Side-chain variants of an antibody Fv against a Marinobacter HipA N-terminal subdomain protein

The target is a HipA N-terminal subdomain 1 domain-containing protein from Marinobacter, possibly represented here by a single domain. The site comprises a short helix and neighboring strands and loops.

Target sequence: MKALVKMNRIVAGTLRRQGSKVTFEYDKDYLTLGQPALSKSLPLRPEPYESEGLPAYFSGLVSEGWLKRVQSREQRIDSDDDFALLVHNGGDLPGAITIELLDLS

Starting antibody Fv: VH: EVQLVQSGAEVKKPGASVKVSCKASGYDFNTLNLHWVRQAPGQGLEWIGYINLILRETTYRRKFQGRVTMTADTSTSTVYMELSSLRSEDTAVYYCARLYGQPSMLSFEYWGQGTLVTVSS VL: DVQVTQSPSSLSASVGDRVTITCRSSQSVKKFRGLKGLSWYLHKPGKAPQLLIYEVSSRASGVPDRFSGSGSGTDFTLTISSLQPEDFATYYCQQYDNGRFTFGQGTKVEIK

The two are predicted to dock like this:
């Protein structure tokens, strides 16, 4: 799965999952323009961030409690699949961040 | 708060070089993307180029290619613009400027106070 | 290279007047990553330029609502609805295109 991460409608980077690996990479133009980092835990850099599962910043954006259970049930997504829950609900996040699903593969 | 403080005025002879400094504060210096803009007497604003410290890249307007060099000193949080082979038409106020906003809007919101460079025989 | 031309080069006006300045670009202003790279600045002698309008029509923080921007394609307008004493200055439009920044030649607004 692949998704665009936008800050205030500006493409900030790409969030991607292949197997168990999740990567986040800042968009080169975002870096070129000197836009703010998404989080203190994701400083601006050209190299991808790589982790098993969602990075902490993105993990904190996933819905919890009964809303997570509703999303999981209605969308037929495993309640433990935070990546899928995030990218399928990325238009409804609080604050200036949005996540737009590009590719299900 | 973002602040850009520039070096003082300079007087140079034709054929010399000038190195103007811009000290940045209020942001992580290593993420700085700093532009330079000048205004000659009786002329409009003219973009010169930029240095990007994240990507470690410089871009110069074509007319300055080969005469301008932008560098940074992380120990002093200072960017330098050096213009060589000076001519009288290089007499101008030189500004450092930053694209700012959260998010940046392709616009220069933060400006240094300007540095007058005078090239005279 | 993009060329940006302002009209008029200068004008004389009185306090309270409606002032309109146009900016014409040799290349259409296109969205770049969701942003429209057309801006307006005010510049007074001895001071750094001040951002007035970004993204064609958005006012920068602290800019009075008498300043407005409009336009599309290659033709853009800055309007001052009721000129104030502090508005006598030189105004610049600026276009971003393909990693480069181009300023118009400026429009000087002088007291009549």

Binder residues are marked HC (heavy chain) or LC (light chain), and unmarked residues are the target's. Numbering is sequential along each chain. All structures are modeled, so every effect on binding is a prediction rather than a measurement.

(1) HC Ile54Arg in CDR-H2 is paired with HC Pro103Tyr in CDR-H3. The starting design has no reliable placement on the target, so neither original residue has assignable contacts. When both swaps are introduced, predicted binding is weakened. The variant's placement is also uncertain, and the two effects cannot be separated.

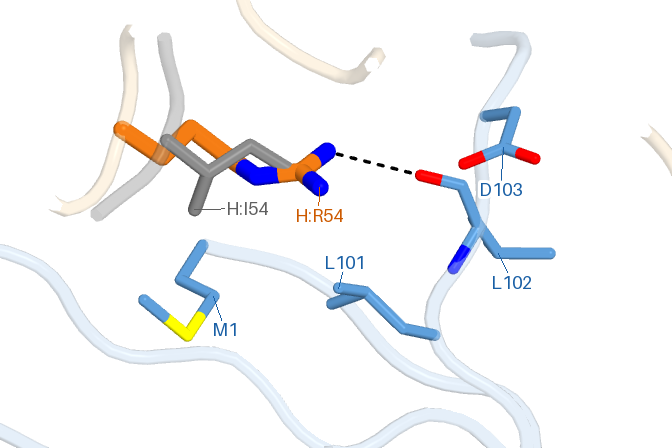
HC Ile54Arg with target Met1, Leu101, Leu102 and Asp103, the earlier binder overlaid on the new pose (old side chain gray, new orange, target residues blue). In every panel, a dashed line is a polar contact in that particular model; the description keeps to bonds found in a majority of the models.

(2) HC Ile54Pro alters the same CDR-H2 residue alone, its partners still undefined. This form is predicted to perform worse than the starting design. No dependable contacts explain the result, although proline may restrict the loop unfavorably.

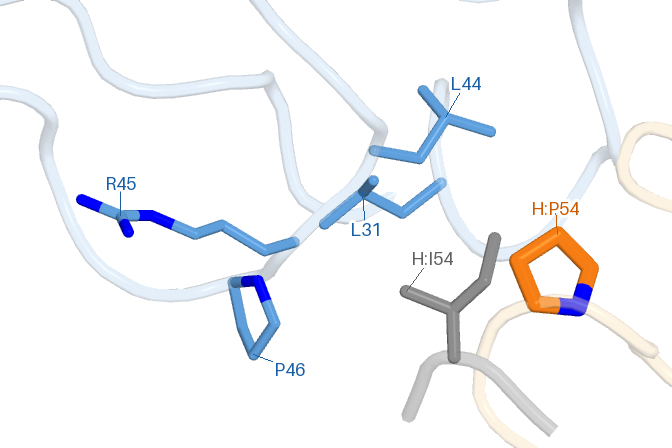
HC Ile54Pro with target Leu31, Leu44, Arg45 and Pro46.

(3) HC Leu55Asn replaces the adjacent leucine, likewise without assigned contacts, with a polar amide. Per the model, the swap probably lowers affinity. Loss of nonpolar surface is a possible cause, but the complex is too uncertain to show it.

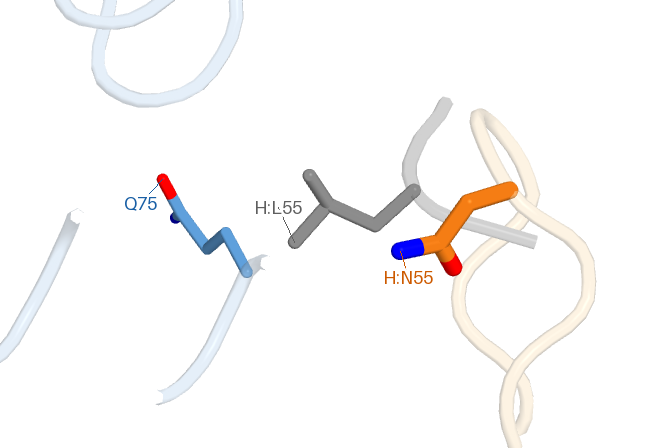
HC Leu55Asn with target Gln75, the earlier binder overlaid on the new pose.

(4) HC Tyr50Phe removes a hydroxyl from a CDR-H2 ring whose contacts are unknown. Computed binding comes out about equal to that of the starting design, which is retained. The binding geometry remains unresolved.

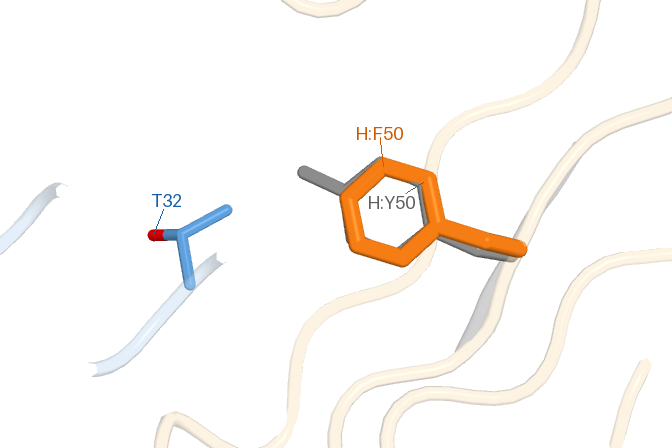
HC Tyr50Phe with target Thr32.

(5) HC Gln102Gly removes a CDR-H3 side chain, and LC Tyr96Phe removes a CDR-L3 hydroxyl. Neither original residue has defined partners. With both applied, binding is predicted to be maintained. The variant cannot be placed reliably either, and neither swap is kept.

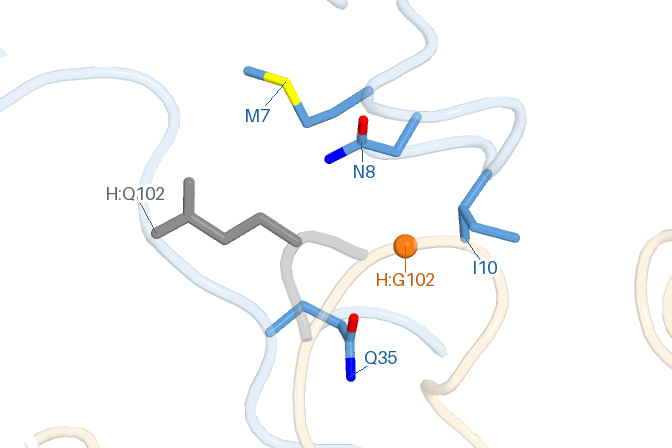
HC Gln102Gly with target Met7, Asn8, Ile10 and Gln35, the earlier binder overlaid on the new pose.

(6) LC Gly99Phe puts an aromatic ring on a CDR-L3 position with no assigned contacts. For this binder, modeled association is favored over the starting design. The complex now has a defined geometry, with LC Phe99 lying against Asp29, Thr32 and Leu33. The ring plausibly anchors the binder by covering a patch of the target helix that glycine cannot reach. This variant becomes the best design so far.

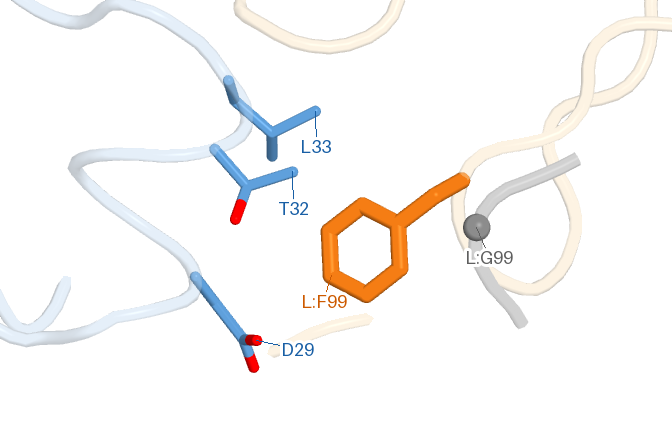
LC Gly99Phe with target Asp29, Thr32 and Leu33.

(7) HC Asn33Trp in CDR-H1 is combined with HC Met105Ile in CDR-H3. The asparagine hydrogen-bonds to the Thr32 backbone and touches Leu33, while the methionine contacts Ile10, Leu33 and Gln35. When the pair is introduced into the best design so far, predicted binding is weakened. The placement becomes uncertain again. The indole may crowd the helix, or branched isoleucine may fit less well than flexible methionine, but neither swap is tested alone.

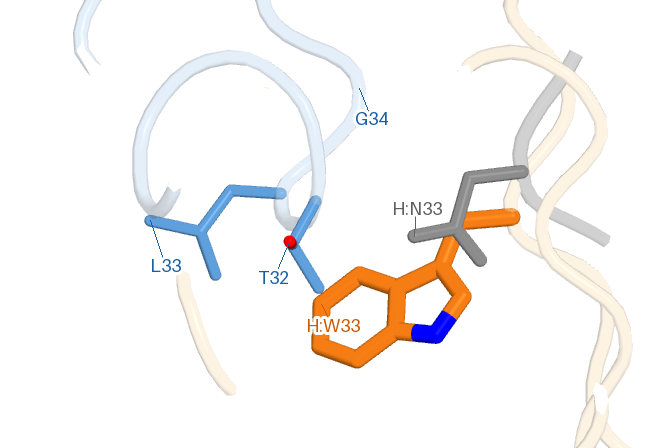
HC Asn33Trp with target Thr32, Leu33 and Gly34.

(8) HC Asn33Val exchanges the same asparagine, bonded to the Thr32 backbone, for a small nonpolar residue. In the model, this form performs better than the best design so far, and it is carried forward. The valine rests against Thr32 without the hydrogen bond. Compact packing near the end of the helix is apparently worth more than an amide, which must shed water to form its bond.

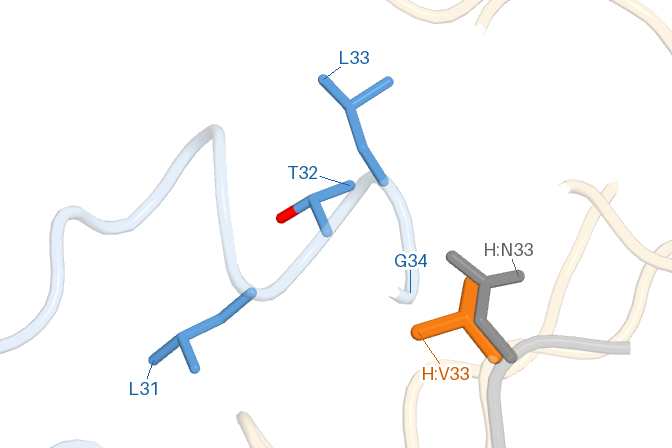
HC Asn33Val with target Leu31, Thr32, Leu33 and Gly34.

(9) LC Phe99Met replaces the ring that covers Asp29, Thr32 and Leu33. Per the model, the swap probably lowers affinity. Methionine retains only the Thr32 contact, suggesting that a narrow, flexible chain covers this helical face less well than a flat ring.

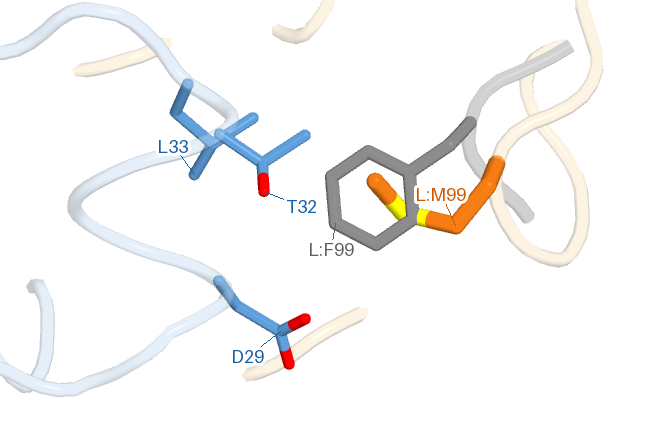
LC Phe99Met with target Asp29, Thr32 and Leu33.

(10) HC Gly101Tyr in CDR-H3 accompanies LC Arg33Phe in CDR-L1. The glycine only grazes Gln35, whereas the arginine lies against Asp29 and forms salt bridges with it and Asp27. Computed binding comes out about equal to that of the best design so far, and the pair is not kept. HC Tyr101 meets Gln35 and Pro36, and LC Phe33 meets Ile10, Asp29 and Leu33. HC Tyr100 and HC Gln102 gain backbone hydrogen bonds to Gln35, HC Gln102 reaches Ile10, and HC Ile54 loses Arg45. The gains may simply offset the lost salt bridges.

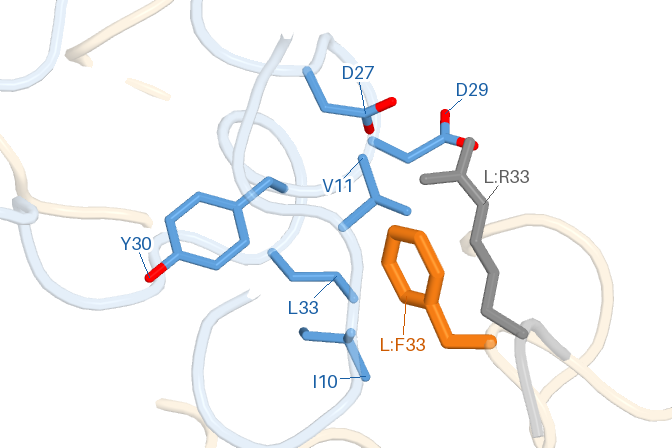
LC Arg33Phe with target Ile10, Val11, Asp27, Asp29, Tyr30 and Leu33.

(11) HC Gly101Phe and LC Arg33Asn replace the same glycine near Gln35 and the same salt-bridging arginine. With these applied, binding is predicted to be enhanced, and both are carried forward. HC Phe101 lies on Gln35 and Pro36, while LC Asn33 touches Ile10 and hydrogen-bonds to the Val11 backbone. The surrounding gains and the loss match those of variant 10. An aromatic ring may help seat CDR-H3 along the target loop, but the advantage over variant 10 cannot be assigned to either swap.

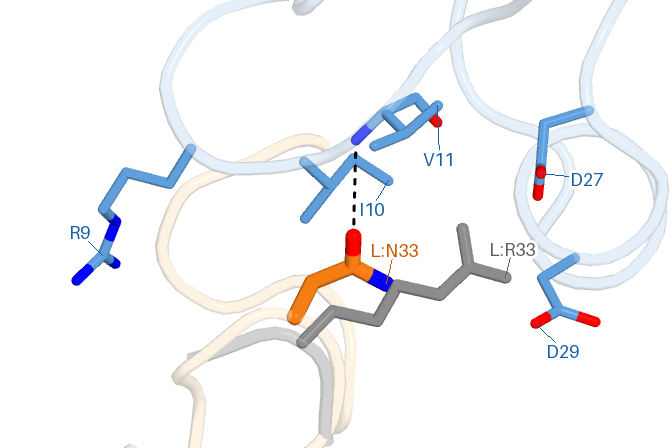
LC Arg33Asn with target Arg9, Ile10, Val11, Asp27 and Asp29.

(12) HC Val33Gln substitutes a longer, polar side chain for the valine, which now sits against Gly34. Modeled association is strongly disfavored relative to the best design so far. The glutamine bonds to the Thr32 backbone and touches Leu33, as asparagine does. New contacts link HC Arg98 to the Gly34 backbone, HC Gln102 to Met7 and LC Leu35 to Ile10. However, HC Phe101 loses Gln35, HC Leu106 loses Leu33, and LC Asn33 loses its bond to Val11. Accommodating the amide seems to shift the wider interface.

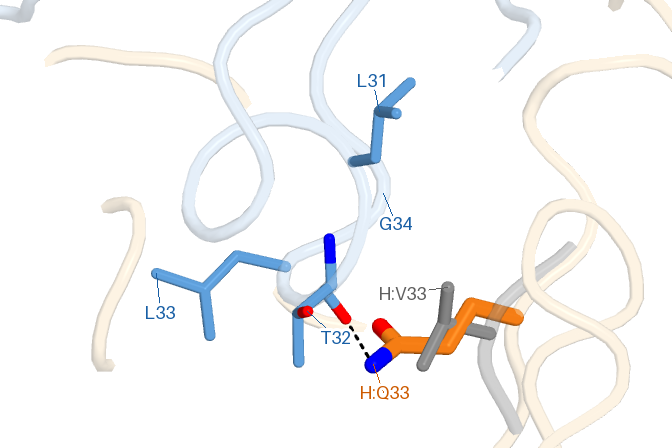
HC Val33Gln with target Leu31, Thr32, Leu33 and Gly34.

(13) HC Pro103Trp changes a CDR-H3 proline that makes no persistent target contact. When it is introduced, predicted binding is weakened. The tryptophan reaches Asn8, but HC Tyr100 loses its backbone bond to Gln35, and HC Gln102 loses both Ile10 and its bond to the Met7 backbone. Proline probably contributes indirectly, by shaping the loop for its neighbors.

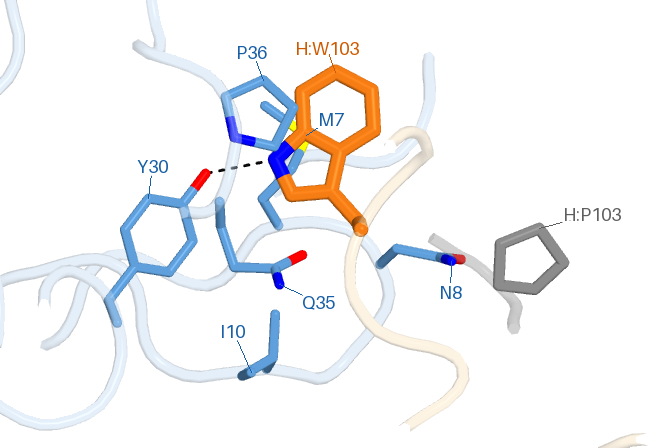
HC Pro103Trp with target Met7, Asn8, Ile10, Tyr30, Gln35 and Pro36, the earlier binder overlaid on the new pose.

(14) LC Asn33Trp replaces the amide that touches Ile10 and bonds to the Val11 backbone. This form is predicted to perform on a par with the best design so far and is not adopted. Tryptophan lies against Ile10 and Val11, so nonpolar contact may compensate for the missing hydrogen bond.

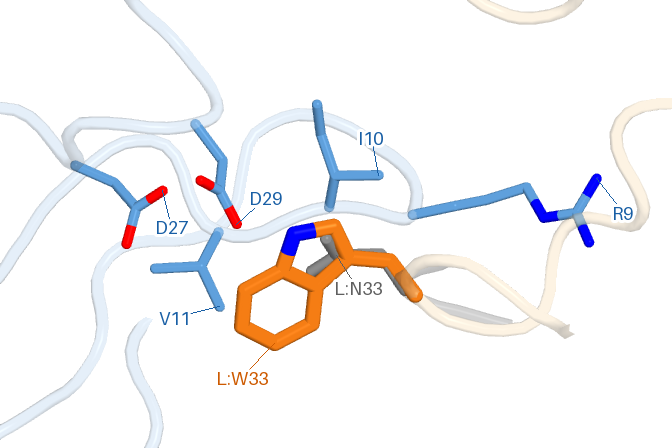
LC Asn33Trp with target Arg9, Ile10, Val11, Asp27 and Asp29.

(15) LC Tyr54Phe alters a framework residue with no consistent target contact. Per the model, it probably does not alter affinity, and tyrosine stays. Phenylalanine also makes no lasting contact, so the hydroxyl appears unimportant to the interface.

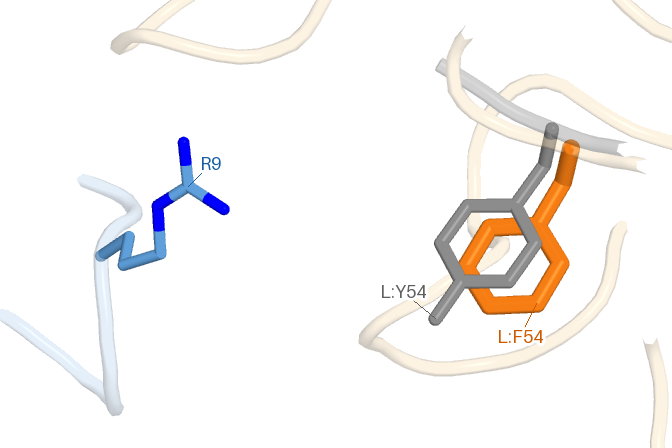
LC Tyr54Phe with target Arg9.

(16) LC Phe99Ile puts a branched aliphatic residue in place of the ring on Asp29, Thr32 and Leu33. With it applied, binding is predicted to be greatly reduced. Isoleucine touches only Thr32, and Gln35 loses its contact with HC Phe101 and its bonds to the backbones of HC Tyr100 and HC Gln102. As with methionine, hydrophobicity alone seems insufficient, and the ring may also help keep CDR-H3 aligned with the target.

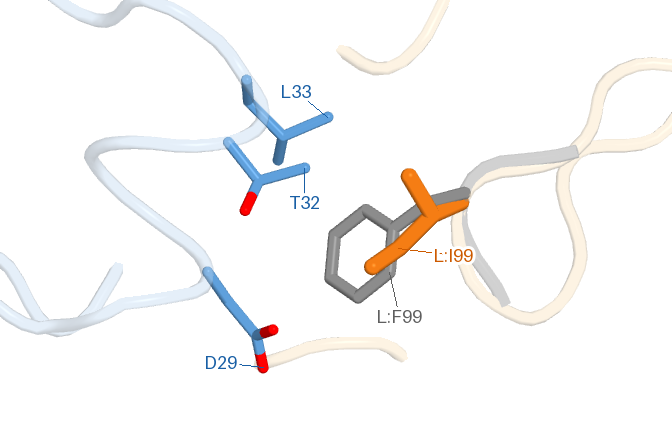
LC Phe99Ile with target Asp29, Thr32 and Leu33.

(17) HC Tyr27Ile replaces a CDR-H1 ring that just brushes Gly34. For this binder, modeled association is on par with the best design so far, which is retained. Isoleucine has no stable target contact, consistent with a peripheral position.

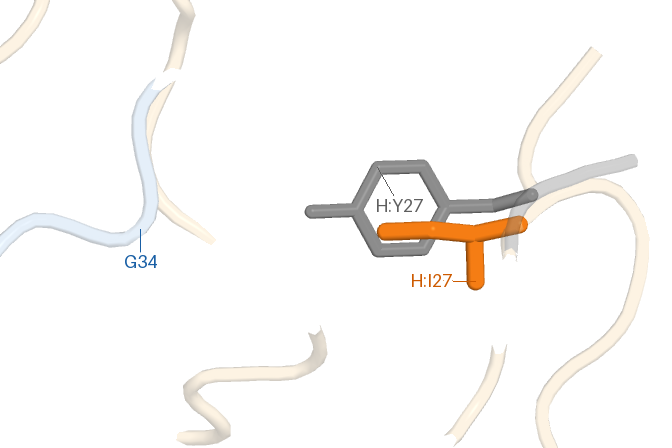
HC Tyr27Ile with target Gly34.

The best design overall is variant 11, which carries HC Asn33Val, HC Gly101Phe, LC Arg33Asn and LC Gly99Phe. Its predicted binding ranks far above that of the starting design, and its interface is modeled with confidence.

Final sequence: VH: EVQLVQSGAEVKKPGASVKVSCKASGYDFNTLVLHWVRQAPGQGLEWIGYINLILRETTYRRKFQGRVTMTADTSTSTVYMELSSLRSEDTAVYYCARLYFQPSMLSFEYWGQGTLVTVSS VL: DVQVTQSPSSLSASVGDRVTITCRSSQSVKKFNGLKGLSWYLHKPGKAPQLLIYEVSSRASGVPDRFSGSGSGTDFTLTISSLQPEDFATYYCQQYDNFRFTFGQGTKVEIK

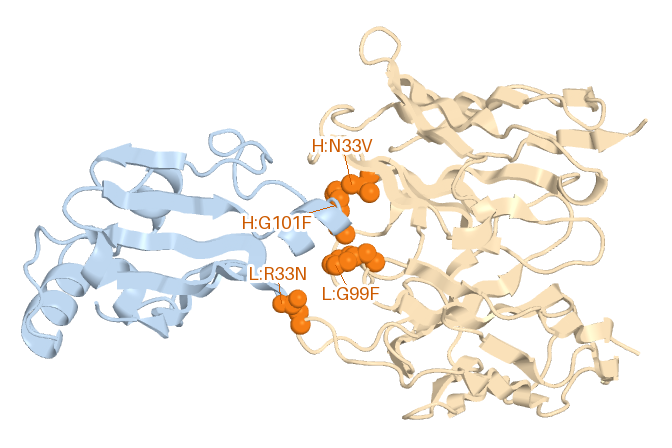
The final complex, with the target pale blue, the binder pale orange and side chains that differ from the start as orange spheres.

The predictions favor a binder that covers the target helix with closely fitting nonpolar side chains. The clearest preferences are for an aromatic ring at LC 99, over Asp29, Thr32 and Leu33, and a compact valine at HC 33, beside Gly34. LC Phe32, HC Met105 and HC Leu106 also surround Leu33, while HC Ile54 and HC Leu55 cover Leu31 and reach Leu44 and Pro46, respectively.

Beside the helix, the favored design combines HC Phe101 on Gln35 and Pro36 with asparagine at LC 33, where tryptophan serves about equally against Ile10 and Val11. Polar contacts include CDR-H3 backbone bonds to Gln35, along with two that no variant probes directly: a bond from HC Asn52 to the Leu31 backbone and a salt bridge from LC Glu55 to Arg9.

The predictions disfavor glycine, methionine or isoleucine at LC 99, amides at HC 33 and tryptophan in place of HC Pro103. They also disfavor proline at HC 54 and asparagine at HC 55, although no reliable structure explains those two results.